Variants of a minibinder against the kinase domain of 2-5A-dependent ribonuclease

The target is the protein kinase domain of human 2-5A-dependent ribonuclease.

Target sequence: IDEKYKIADTSEGGIYLGFYEKQEVAVKTFCEGSPRAQREVSCLQSSRENSHLVTFYGSESHRGHLFVCVTLCEQTLEACLDVHRGEDVENEEDEFARNVLSSIFKAVQELHLSCGYTHQDLQPQNILIDSKKAAHLADFDKSIKWAGDPQEVKRDLEDLGRLVLYVVKKGSISFEDLKAQSNEEVVQLSPDEETKDLIHRLFHPGEHVRDCLSDLLGHPFF

Starting binder sequence: GLEDALERLFDIYQEVQERVKENGGKDTEEIEKEALEALDNITDDDPRFERFRNVFRGFVRRYLKLFS

All structures and outcomes described here are computed predictions, and none has been measured in an experiment.

The first mutant, E3S+R48D+F56M, is predicted to be damaging relative to its parent, the starting binder. In the parent, binder Glu3 and Arg48 form salt bridges with target Lys4 and Glu24, respectively, and binder Phe56 rests against target Leu17. The mutant cannot be placed reliably on the target, so its contacts are unknown. Aspartate at 48 would plausibly repel Glu24, although any of the mutations could contribute.

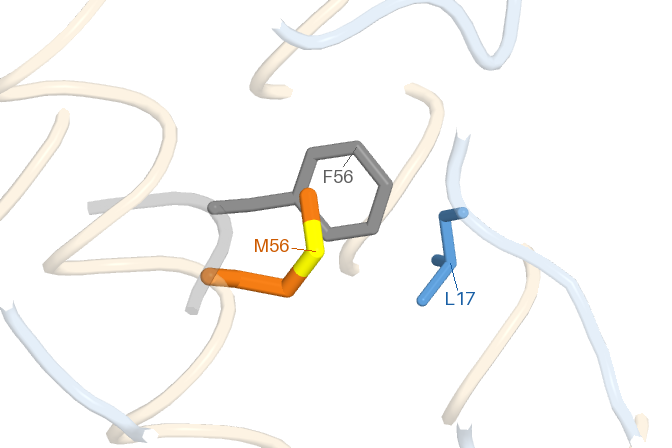
F56M beside target Leu17, with the old side chain in gray, the new one in orange and the target in blue. Only one of the repeated predictions is pictured each time, with dashes for its possible hydrogen bonds; some don't hold up in repeat predictions, and the text doesn't count them.

For F10Y+Y13F+R62A, the predicted effect is slightly damaging. The parent's Phe10 lies against target Tyr5, its Tyr13 contacts target Ile7 and hydrogen-bonds to that residue's backbone, and its Arg62 only grazes target Thr76. No dependable model of the new complex emerges. Phenylalanine lacks the hydroxyl of tyrosine, so loss of the bond to Ile7 is one possible cost.

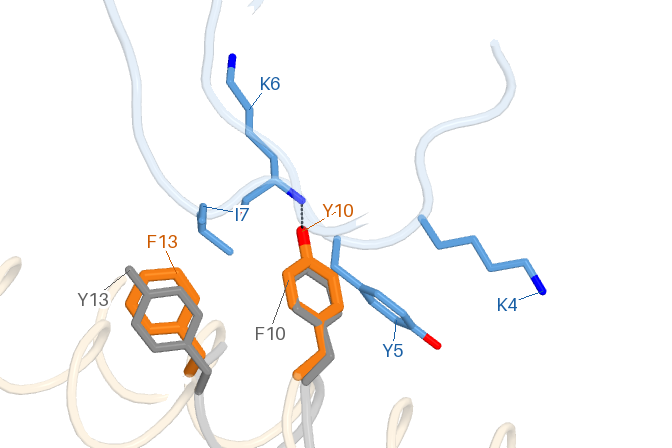
F10Y and Y13F with target Lys4, Tyr5, Lys6 and Ile7.

R51N+F56I is predicted to be tolerated, ranking about level with the parent, which is retained. Binder Arg51 loses its salt bridges to target Glu24 and Glu74, but asparagine hydrogen-bonds to Glu24 and keeps the bond to the backbone of target Leu72. Binder Ile56 meets target Leu17 as phenylalanine did. Apparently position 51 can do without a positive charge, and position 56 without an aromatic ring.

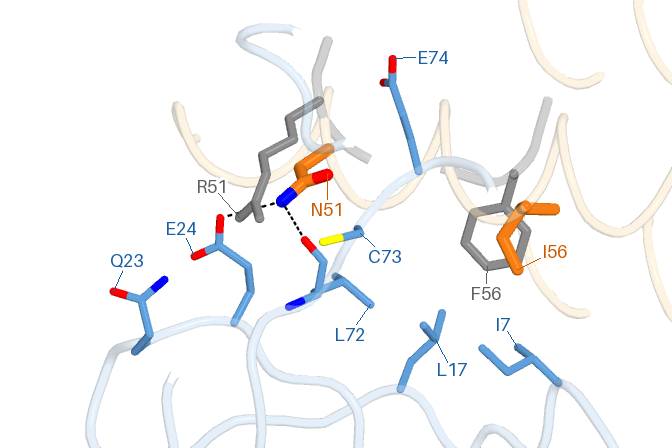
R51N and F56I among target residues including Leu17, Glu24, Leu72 and Glu74.

The mutant F10V+Y13F is predicted to be damaging. Its position on the target is uncertain, so any explanation rests on the parent's contacts. Valine offers target Tyr5 less surface than a phenyl ring does, and Y13F again removes the hydroxyl suited to bonding with the backbone of target Ile7. Their effects cannot be separated here.

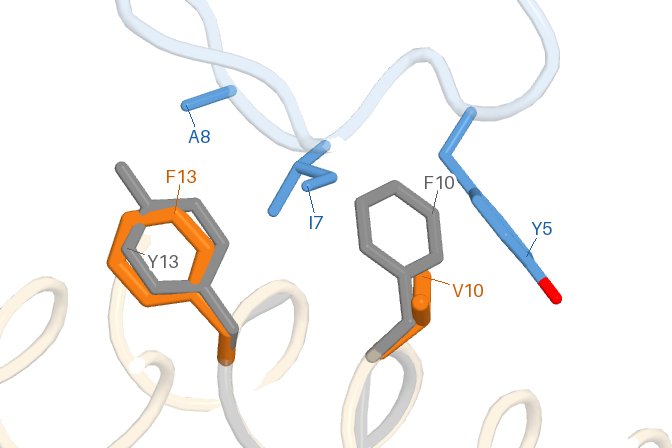
F10V and Y13F near target Tyr5, Ile7 and Ala8, with the old binder superimposed on the new pose.

Combining F10V+F56M+R62Q is also predicted to be damaging, and no trustworthy arrangement of the complex results. Since binder Arg62 scarcely reaches the target, the likelier cause is the removal of the rings that lie against target Tyr5 and Leu17. Valine and methionine are still hydrophobic, but one is short and the other flexible, and they may fill these spaces less well.

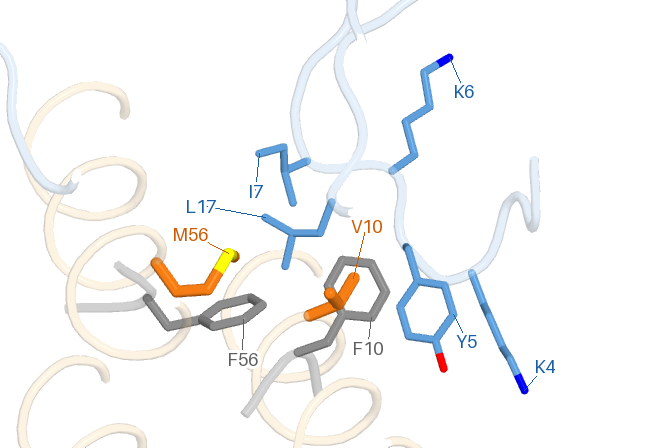
F10V and F56M with target Lys4 through Ile7 and Leu17.

E3Q+E7D+R48E is predicted to be severely damaging. The new contacts cannot be assigned with confidence, but the parent suggests an electrostatic explanation. E3Q removes the charge that pairs with target Lys4, and R48E puts an acid where arginine paired with target Glu24 and bonded to the backbone of target Lys22. Binder Glu7 only brushes target Tyr5, and the part played by shortening it is unclear.

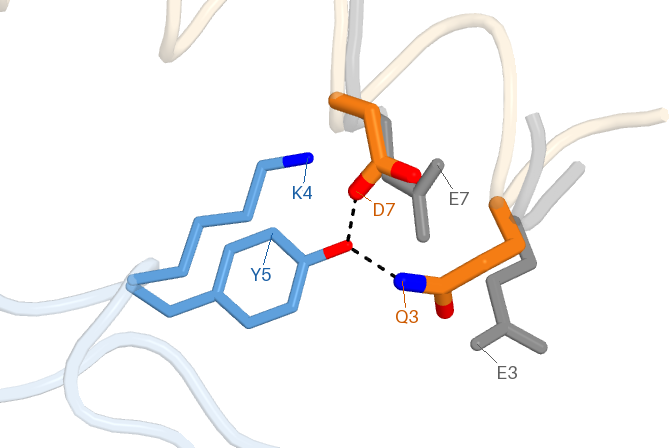
E3Q and E7D beside target Lys4 and Tyr5.

With F10R+R48Q, the prediction is again damaging, and the starting binder remains the parent. A flexible, charged chain replaces the ring against target Tyr5, while neutral glutamine cannot preserve the salt bridge to target Glu24. Either change could matter, but the modelled complex is too uncertain to show what happens at these sites.

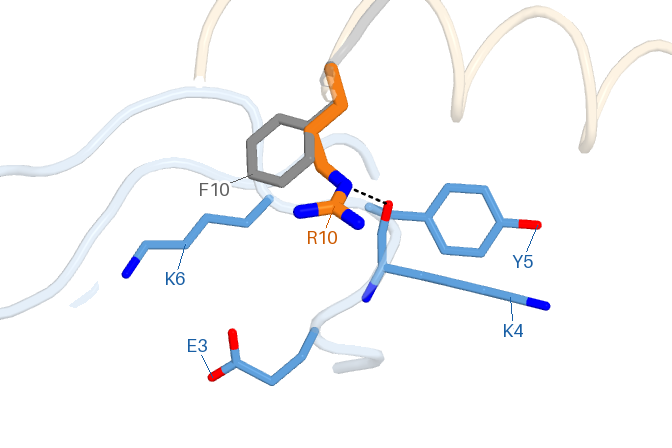
F10R near target Glu3, Lys4, Tyr5 and Lys6, with the old binder superimposed on the new pose.

R51H+G58N is predicted to be advantageous and becomes the parent. Binder His51 gives up the salt bridges of arginine, but fits against target Leu72, Glu74 and Ser131 and hydrogen-bonds to Glu74. Binder Gly58 hardly reached Glu74, whereas Asn58 lies along target Glu74 and Gln75, bonding to the backbone of the former and also to the latter. Compact polar side chains seem to suit this target strand, though the gain belongs to the pair of mutations.

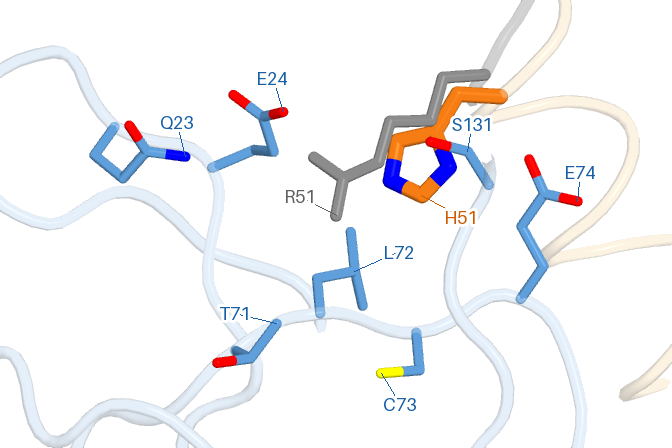
R51H among target residues including Glu24, Leu72, Glu74 and Ser131.

The mutant H51R+S68Q is predicted to be damaging, so His51 stays. The restored arginine regains a salt bridge to target Glu24 but loses histidine's contact with target Ser131 and its hydrogen bond to target Glu74. Nearby, binder Val55 and Asn58 lose packing against Glu74 and Gln75, respectively. Binder residue 68 makes no lasting target contact in either form, which suggests that the loss arises at 51. An added salt bridge need not outweigh a poorer local fit.

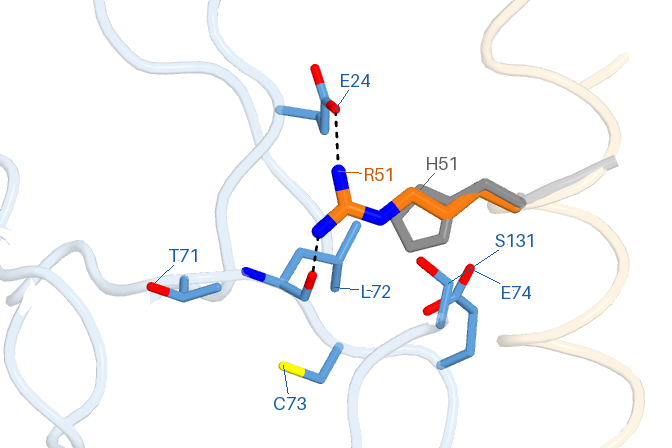
H51R with target Glu24, Thr71 through Glu74, and Ser131.

N58R+R62Q is predicted to be slightly advantageous, and both mutations are carried forward. Binder Arg58 still lies along target Glu74 and Gln75, but exchanges the hydrogen bonds of asparagine for bonding to the backbone of target Cys73. Binder Gln62, like the arginine before it, only skims target Thr76, while binder His51 gains contact with target Glu24. These modest shifts do not clearly explain the small gain.

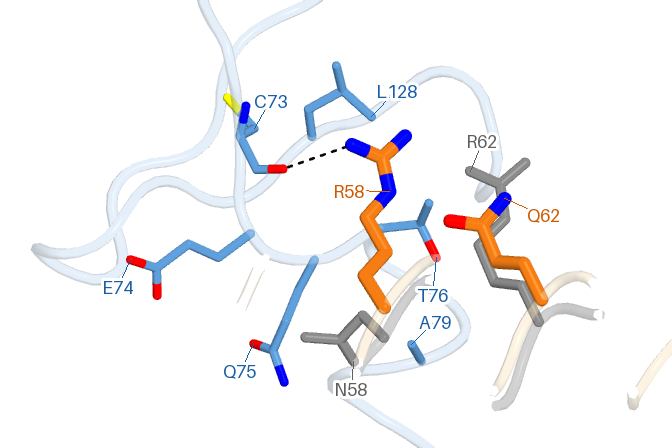
N58R and R62Q near target Cys73 through Thr76, Ala79 and Leu128.

The pair F10H+R48K is predicted to be tolerated, with no clear change, and is not adopted. Binder His10 keeps a ring against target Tyr5 and adds a hydrogen bond to the backbone of target Lys6. Binder Lys48 preserves the salt bridge to target Glu24, though it loses the bond to the backbone of target Lys22. Set beside the earlier mutants, this suggests that a ring at 10 and a positive charge at 48 are the features worth conserving.

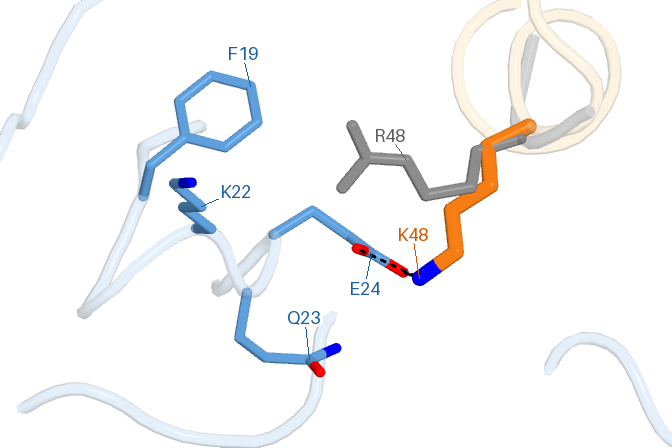
R48K with target Phe19, Lys22, Gln23 and Glu24.

F10Y+R58Q is predicted to be damaging. Binder Tyr10 touches target Tyr5 and Lys6, and binder Gln58 touches target Glu74, Gln75 and Ala79, so packing is not obviously lacking. However, glutamine makes no hydrogen bond to the target backbone, as both asparagine and arginine did. That loss may be responsible, or the added hydroxyl at 10 may be unfavorable in a way the contacts do not reveal.

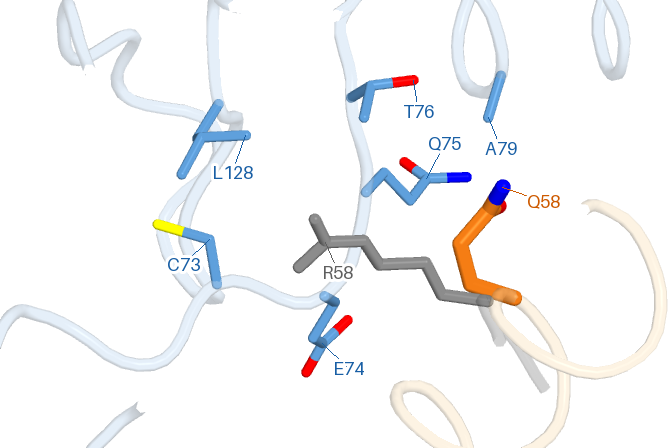
R58Q near target Cys73 through Thr76, Ala79 and Leu128.

For E7D+R58N+Q62A, the prediction is slightly advantageous, and this mutant becomes the parent. Where binder Glu7 simply leaned on target Tyr5, the shorter Asp7 hydrogen-bonds to it and forms a salt bridge with target Lys4. Binder Asn58 recovers its bonds to target Gln75 and the Glu74 backbone. Binder Ala62 has no persistent target contact, and binder Lys65 loses a salt bridge to target Glu78. E7D also appeared in a severely damaging mutant, a reminder that a group's outcome does not describe each member.

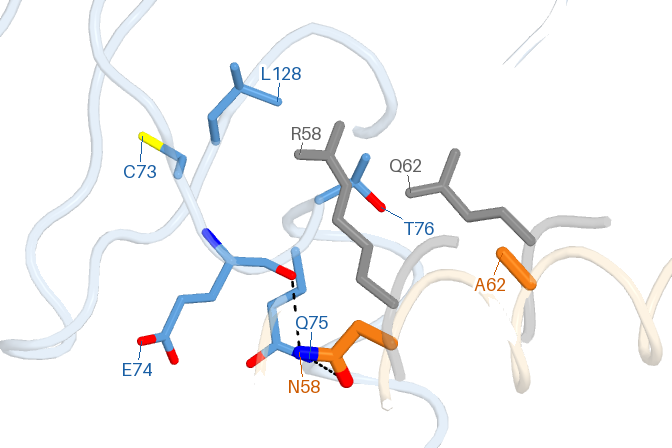
R58N and Q62A beside target Cys73 through Thr76 and Leu128.

The mutant F10R+V20A+F52L is predicted to be severely damaging. Binder Arg10 makes only glancing contact with target Lys4 and Tyr5, and its neighbors suffer too: binder Leu6 leaves Tyr5, and binder Glu3 and Asp7 lose their salt bridges to Lys4. Binder Leu52 keeps contact with target Leu17 and Glu24 but no longer reaches target Phe19 or Leu72. Binder residue 20 lies outside the interface, though alanine there could affect the fold. One plausible reading is that a positive charge near the target's lysines unsettles this patch.

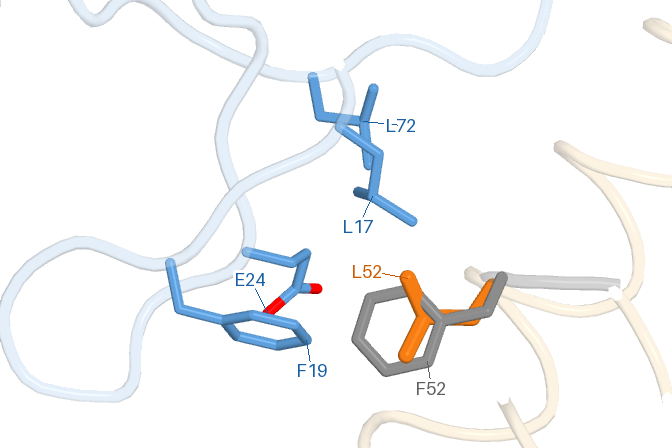
F52L with target Leu17, Phe19, Glu24 and Leu72.

F10Y+R61W is predicted to be damaging, leaving the parent unchanged. Binder Tyr10 contacts target Tyr5 and Lys6 just as phenylalanine did. Binder Arg61 had only a faint contact with target Val83, whereas tryptophan lies against target Glu78, Ala79 and Asp82 and hydrogen-bonds to Asp82. Meanwhile, binder Asn58 loses its bonds to target Glu74 and Gln75, and binder Arg48 its bond to target Lys22. The bulky ring may gain its contacts at their expense, although F10Y could share the blame.

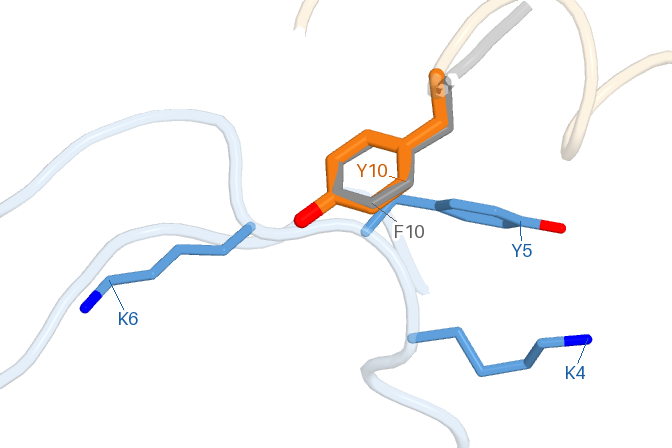
F10Y beside target Lys4, Tyr5 and Lys6.

F52L+F59A is predicted to be advantageous and is carried forward. Binder Leu52 again keeps target Leu17 and Glu24 while giving up Phe19 and Leu72. Binder Phe59 lay against target Ile7 and Ala8, whereas alanine scarcely reaches Ile7. Binder Lys65 regains its salt bridge to target Glu78, and binder Glu3 loses its own to target Lys4. The contacts do not readily explain the gain, though smaller side chains may let the helix settle more comfortably. The result also suggests that F52L alone did not cause the earlier severe loss.

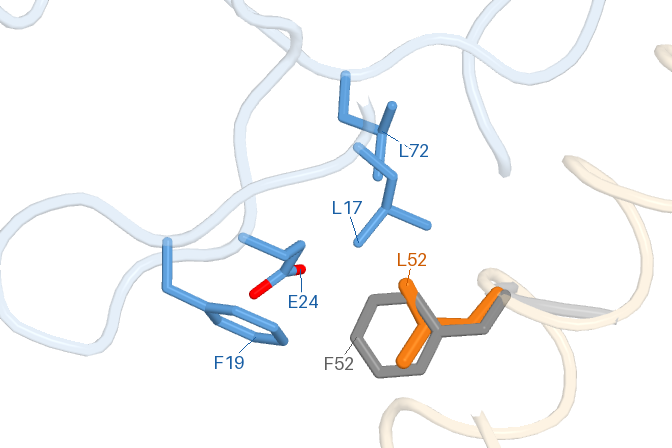
F52L among target Leu17, Phe19, Glu24 and Leu72.

This mutant is the best design overall. It differs from the start by E7D+R51H+F52L+G58N+F59A+R62A, ranks far above it, and has a confidently predicted interface.

Final binder sequence: GLEDALDRLFDIYQEVQERVKENGGKDTEEIEKEALEALDNITDDDPRFEHLRNVFRNAVRAYLKLFS

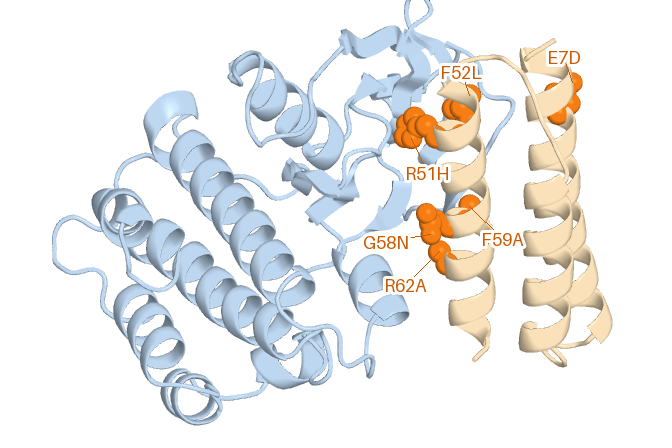
The whole final complex, with the target in pale blue, the binder in pale orange and side chains that differ from the start as orange spheres.

The predictions favor a binder whose first helix covers target Lys4 through Ile7. On the binder, this calls for hydrophobic Leu6, an acid at 7 that reaches Lys4, phenylalanine or perhaps histidine at 10 against Tyr5, and Tyr13 to bond with the Ile7 backbone. On the third helix, they favor a positive charge at 48 opposite target Glu24, and hydrophobic side chains at 52, 55 and 56 over target Leu17 and Leu72. Polar His51, Asn54 and Asn58 engage the strand around target Glu74, with arginine an alternative at 58, and Lys65 pairs with target Glu78 and Asp82.

The features to avoid, all inferred from combined mutations, are an acidic or neutral residue at 48, valine, arginine or tyrosine at 10, phenylalanine at 13, and possibly methionine at 56 or glutamine at 58. Extra bulk is no assurance of improvement: the mutant with tryptophan at 61 ranks lower, while the smaller leucine and alanine at 52 and 59 are together favored over phenylalanines.